The target is a GON domain-containing protein from Methanobacterium: MGNEKLITCCGLYCGDCYGYNGKIASLAGKLNEELDNTNFKKNADHFAAIPFFNEFKNYDSFVDVLKTLKRLTCEGCGDGGGPAFCEIRKCCGEKEIMGCWECGEFKSCKKLNFLNATHGDAHIKNLDVLKEKGVEKFVNGDRCW

The starting design is a 79-residue minibinder with three helices: GSASEEEREQALAEFEEFREVMEYMAENGNDSRGSRVFLRLLSEFEEKLEAFEEDPDSEELAEELEELAQKLAFRLVPQ

Modelled complex:
Amino acid sequence: MGNEKLITCCGLYCGDCYGYNGKIASLAGKLNEELDNTNFKKNADHFAAIPFFNEFKNYDSFVDVLKTLKRLTCEGCGDGGGPAFCEIRKCCGEKEIMGCWECGEFKSCKKLNFLNATHGDAHIKNLDVLKEKGVEKFVNGDRCW
Amino acid sequence: GSASEEEREQALAEFEEFREVMEYMAENGNDSRGSRVFLRLLSEFEEKLEAFEEDPDSEELAEELEELAQKLAFRLVPQ
């Protein structure tokens, strides 16, 4: 039951999402904490003056990226996470269906195209599995991201 | 780096463009949780921005504003 809660309307699975599982944010946060605790910026500034350590000229920008990465977390699309306004969730709610796999038109639906840039056709492949094999097989099987 | 005053004001203006649709969805939509979270974060951002205007040298408030802006922006893009 908990695993089925991670299925989203569009066929992506929150368990596979970096925002929901938090692995990137956790690693970035731990690294940022260690660098801060050891005052590594003092060393980075010193090293930046050395030609073979030119990369440390980017240290402040690198820390900015770490701080950003540790903030990329998500509660899950079913719990107020994900995009705050989502045409897919809105459409499924209006149709009173659990997700796009219960809609006969998901293979040609243009509302799903916004996912193509980051997921290719993973969501469509997942929706095929959900439709043909059901939610239990989907959560226990292979998924695309 | 830290966002400038101009960047924070531009961010607020951009988030405000979504306020009306978020309020509509929070009151009338069958998918309202995300909109409610967005509106709560926006209110918090506005409160912190006002506090920062009274204490513009606060590094803590500047960092909190950046965090809130990033959380708001993250909710406007697909993951």

The site centers on a glycine-rich target loop running from Gly78 to Ala84 and Phe85. Around it, the target offers aromatic Tyr18 and Phe114, positive Arg71, Arg89 and Lys90, and negative Glu75 and Asp79. All structures and outcomes here come from prediction, not measurement. Each round makes replacements in the template, the best binder so far.

What happens with arginine 8 to glutamine, methionine 25 to isoleucine and serine 35 to methionine? Predicted affinity decreases. Met35 settles against the target's Ala84, but Ile25 keeps only target Phe85, losing Lys90. The whole binder shifts, making blame hard to assign.

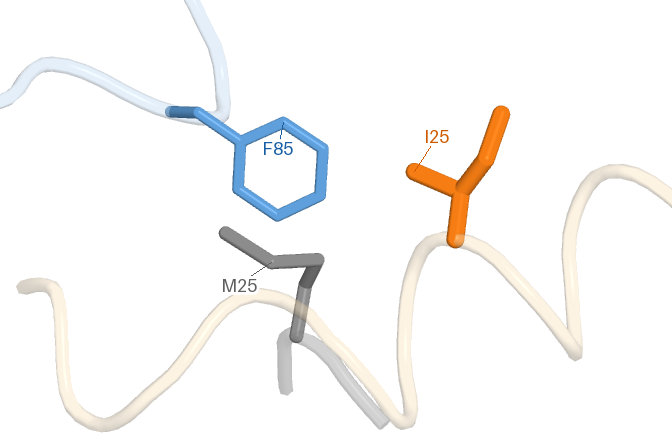
Methionine 25 (gray, overlaid on the new pose) to isoleucine (orange), beside target Phe85 (blue). Only one of the repeated predictions is pictured each time, with dashes for its possible hydrogen bonds; the text follows the consensus of the predictions, so the two can differ.

How about arginine 33 to tryptophan, glutamate 67 to glutamine and arginine 75 to leucine? This set is predicted to be strongly deleterious. The binder cannot be placed reliably, perhaps because the arginines' salt bridges to target Asp79 and Glu75 go together.

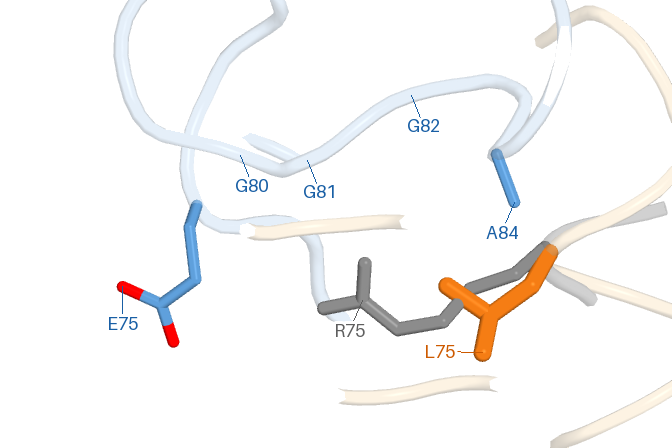
Arginine 75 to leucine, with target Glu75, Gly80 and Ala84.

What comes of phenylalanine 38 to tryptophan, glutamine 70 to valine and arginine 75 to glutamine? The variant outperforms the template in silico and replaces it. Trp38 stays on target Ala84, and Val70 trades hydrogen bonds for packing against target Arg71. Gln75 gives up the salt bridge but adds a hydrogen bond to target Gly82. Glycines leave their backbone accessible, which may suit an amide partner.

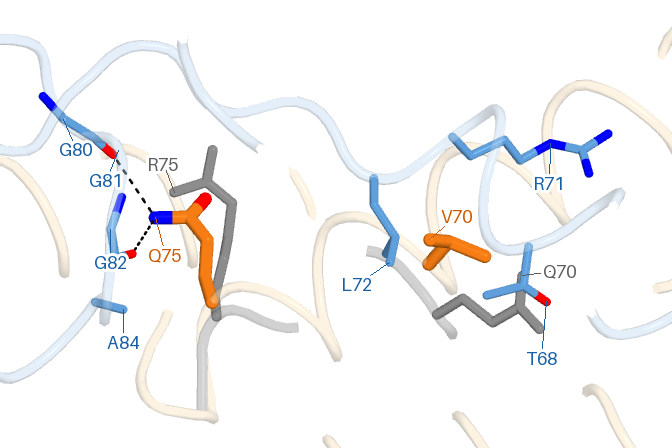
Arginine 75 to glutamine and glutamine 70 to valine, with target Arg71, Gly80 and Gly82.

Where do glycine 34 to aspartate, glutamate 63 to lysine and phenylalanine 74 to valine lead? Predicted affinity decreases sharply, and the pose is uncertain. Lys63 may repel target Arg71, formerly a salt bridge partner, while valine removes the ring that covers target Tyr18, Leu72 and Thr73.

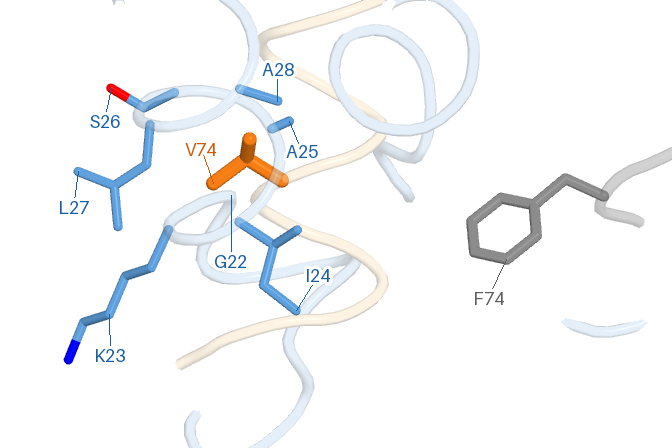
Phenylalanine 74 to valine, overlaid on the earlier pose, with target Gly22 through Ala28.

What does asparagine 30 to aspartate do alone? It is predicted to be neutral, so the template stands. Either side chain rests against target Gly93, and the new charge finds no salt bridge.

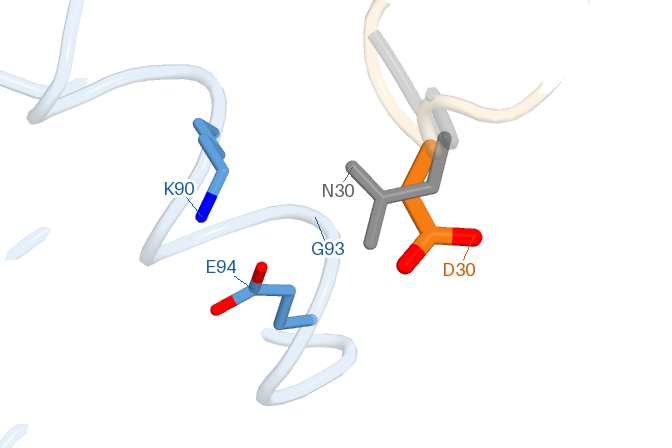
Asparagine 30 to aspartate, with target Lys90, Gly93 and Glu94.

And methionine 22 to leucine, asparagine 30 to lysine and valine 37 to threonine? Predicted affinity hardly moves, and none is kept. Leu22 adds contact with target Phe85, Thr37 stays on target Gly80, and Lys30 pairs with target Glu96. Salt bridges compete with water, which may limit this one's value.

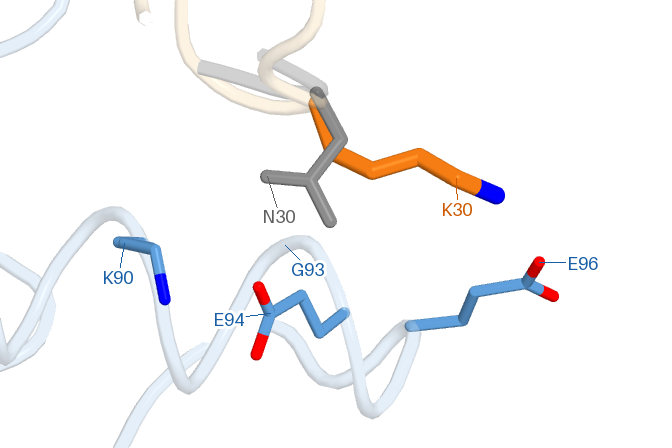
Asparagine 30 to lysine, with target Gly93, Glu94 and Glu96.

Does arginine 33 to leucine matter? The replacement is neutral in silico and is set aside. Both residues lie against target Asp79 and Gly80, suggesting that the charge is dispensable.

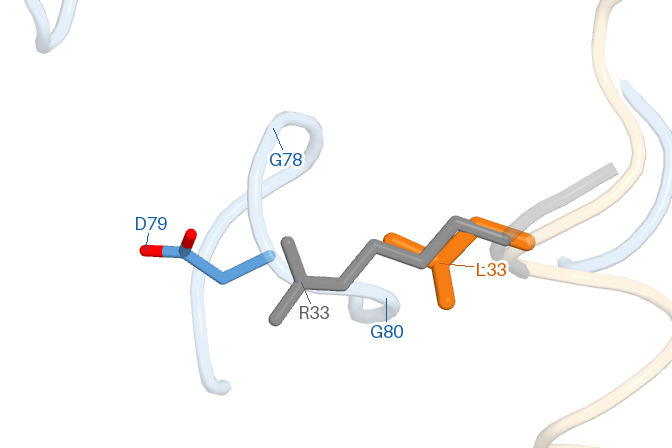
Arginine 33 to leucine, with target Gly78, Asp79 and Gly80.

What follows from glutamate 63 to alanine, valine 70 to alanine and lysine 71 to glutamate? They are predicted to destabilize the complex greatly, leaving no dependable pose. The alanines trim side chains that engage target Arg71, and the new glutamate may repel target Glu75.

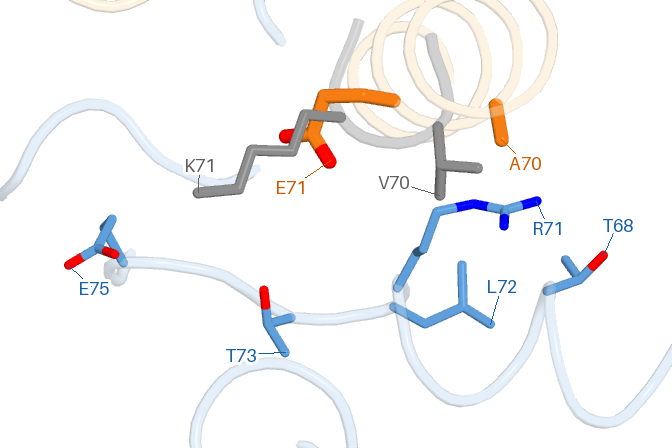
Valine 70 to alanine and lysine 71 to glutamate, with target Arg71, Thr73 and Glu75.

How do asparagine 30 to threonine, aspartate 31 to tryptophan and valine 70 to glutamate fare? The variant badly underperforms in silico. Its placement is unresolved, but losing Asp31's salt bridge to target Arg89 and Val70's nonpolar contact with target Arg71 could contribute.

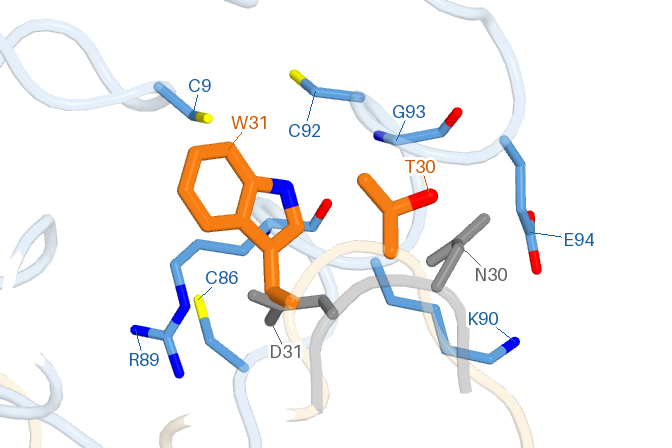
Aspartate 31 to tryptophan and asparagine 30 to threonine, overlaid on the earlier pose, with target Arg89 and Gly93.

What about aspartate 31 to valine, glutamate 63 to alanine and valine 77 to threonine? The combination is predicted to be deleterious. The binder shifts, with Val31 meeting target Phe85 and position 77 still grazing target Pro83. The lost salt bridges to target Arg89 and Arg71 are a plausible cause.

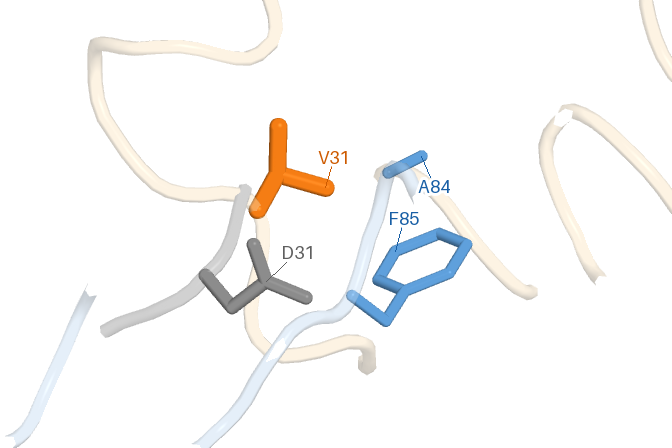
Aspartate 31 to valine, with the old binder overlaid on the new pose, beside target Ala84 and Phe85.

Does glutamate 66 to aspartate make a difference? Predicted affinity is essentially unchanged, and Glu66 stays. The shorter side chain nearly loses touch with target Arg71, so that contact seems to contribute little.

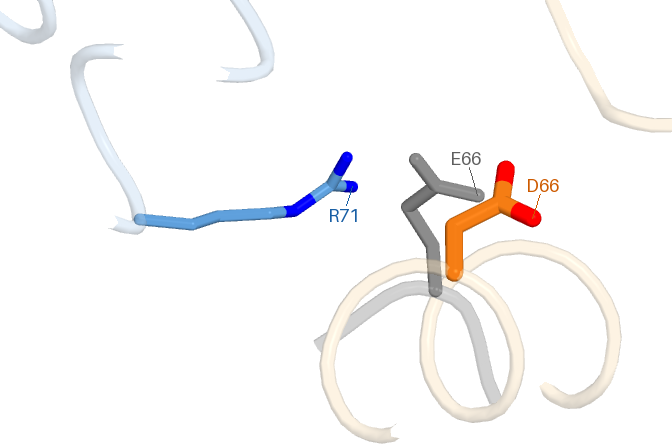
Glutamate 66 to aspartate, with target Arg71.

What if arginine 33 to leucine joins leucine 41 to lysine and glutamate 67 to aspartate? The trio is predicted to stabilize the complex and enters the template. Lys41 forms a salt bridge with target Glu75, where leucine has no steady partner, and Asp67 turns a glancing contact with target Arg71 into another. Since Leu33 alone is neutral, these charge pairs are the likelier explanation.

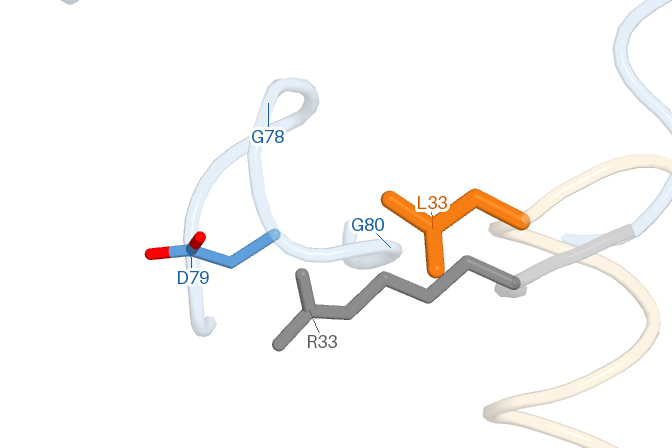
Arginine 33 to leucine, beside target Gly78, Asp79 and Gly80.

How does the template take glutamate 66 to lysine, leucine 76 to proline and glutamine 79 to methionine? Predicted affinity decreases steeply. Met79 reaches target Cys17, Tyr18 and Cys74, but Lys66 leaves target Arg71 and Pro76 loses leucine's contact with target Phe85. Proline may also distort the end of the third helix.

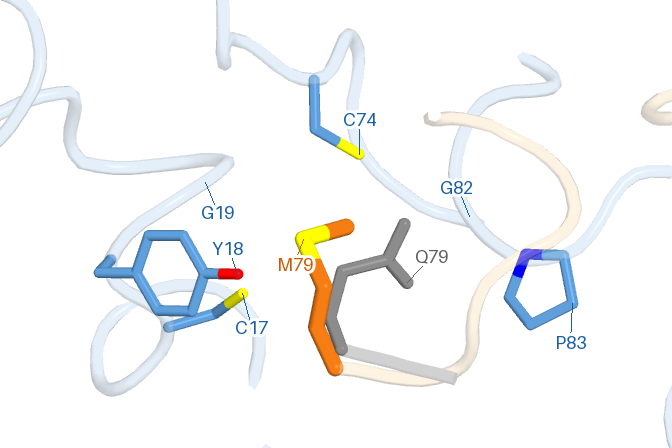
Glutamine 79 to methionine, with target Cys17, Tyr18 and Cys74.

What is the effect of serine 32 to asparagine? It is predicted to be beneficial and is carried forward. Serine only brushes target Ala84, whereas asparagine hydrogen bonds to that residue's backbone and to target Arg89 while leaning on target Lys90. The binder's Asn30 also gains a hydrogen bond to the backbone of target Phe85. The longer amide appears to knit the two loops together.

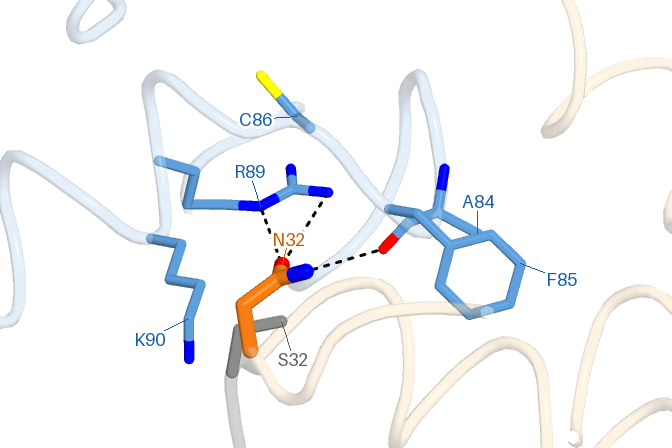
Serine 32 to asparagine, with target Ala84, Arg89 and Lys90.

Where do asparagine 30 to phenylalanine, glutamate 66 to aspartate and valine 70 to leucine take the design? It underperforms by a wide margin in silico. Leu70 touches more of the target, but Phe30 moves from target Phe85 and Lys90 to Gly93 and Glu94, and the binder's Asn32 loses its hydrogen bonds. Disrupting that loop probably outweighs the added packing.

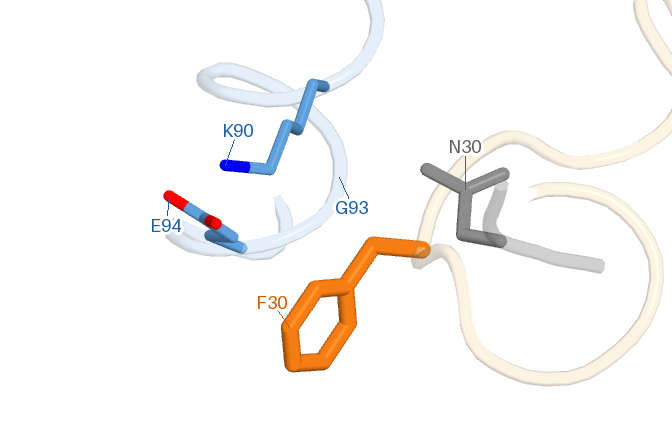
Asparagine 30 to phenylalanine, with the old binder overlaid on the new pose, beside target Lys90, Gly93 and Glu94.

What do leucine 33 to alanine, glutamate 63 to glutamine and phenylalanine 74 to valine bring? A large decrease in predicted affinity. Ala33 hardly reaches the target loop, and Gln63 reduces the salt bridge with target Arg71 to a hydrogen bond. Val74 retains target Leu72 but loses Tyr18, Gly19 and Thr73, apparently being too small to span the patch.

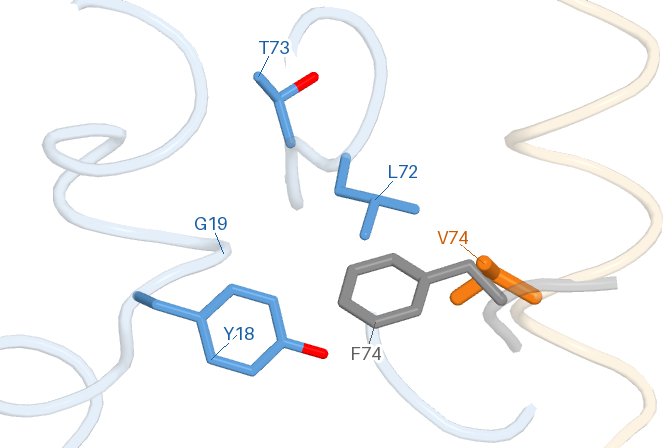
Phenylalanine 74 to valine, with target Tyr18, Gly19, Leu72 and Thr73.

How does a round of alanine 26 to leucine, asparagine 32 to histidine and lysine 71 to phenylalanine go? It is predicted to destabilize the complex severely. His32 still meets target Lys90 but lacks asparagine's hydrogen bonds, and neither Leu26 nor Phe71 finds substantial contact in return.

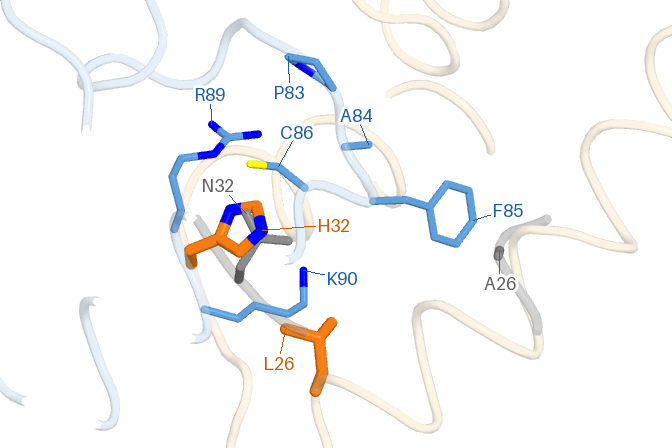
Asparagine 32 to histidine and alanine 26 to leucine, with target Ala84, Phe85, Arg89 and Lys90.

What results from methionine 25 to serine, glycine 34 to alanine and lysine 71 to glutamine? Predicted affinity decreases. Ser25 meets target Phe85, Ala34 presses on target Gly80 and Ala84, and Gln71 hydrogen bonds to target Arg71 and Thr73. However, the binder's Asn30 slips from target Phe85 to Gly93, possibly because the added methyl at 34 crowds the loops.

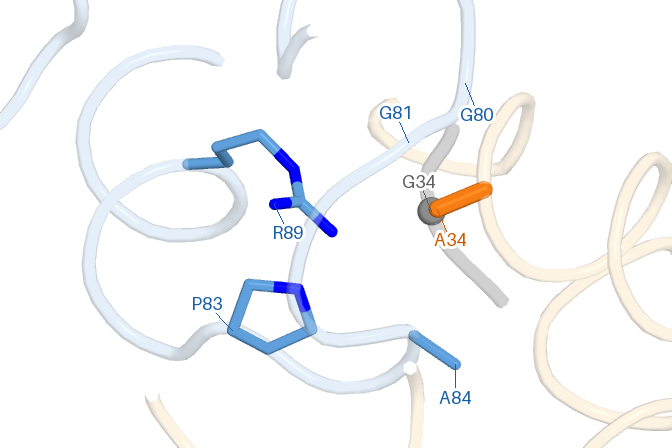
Glycine 34 to alanine, with target Gly80, Ala84 and Arg89.

The best design, which far outperforms the start in silico, carries Asn32, Leu33, Trp38, Lys41, Asp67, Val70 and Gln75: GSASEEEREQALAEFEEFREVMEYMAENGNDNLGSRVWLRKLSEFEEKLEAFEEDPDSEELAEELEDLAVKLAFQLVPQ

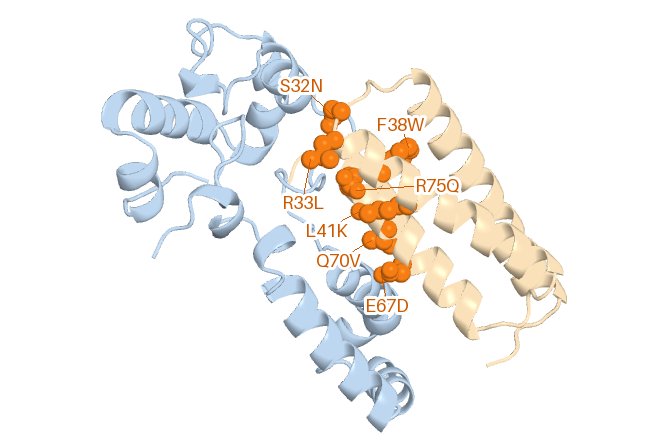
The final complex, with the target pale blue, the binder pale orange and the changed side chains as orange spheres.

Against this target, the predictions favor amides that hydrogen bond to the central loop's backbone, at binder positions 30, 32 and 75. Asn32 has the firmest support, as the only replacement predicted to help when tried alone. They also favor complementary charges: Glu63 and Asp67 facing target Arg71, and Lys41 facing target Glu75. Nonpolar side chains complete the modelled interface, with compact Val70 against target Arg71, aromatic Phe74 across target Tyr18 and Leu72, and Trp38 and Leu76 around target Phe85.

Binder position 33 tolerates leucine or arginine, and 66 either acid. The predictions disfavor removing the binder's acids at 31 or 63, putting rings at 30 through 32, enlarging Gly34, shrinking Phe74 or placing proline at 76, although each of these warnings rests on replacements made in combination.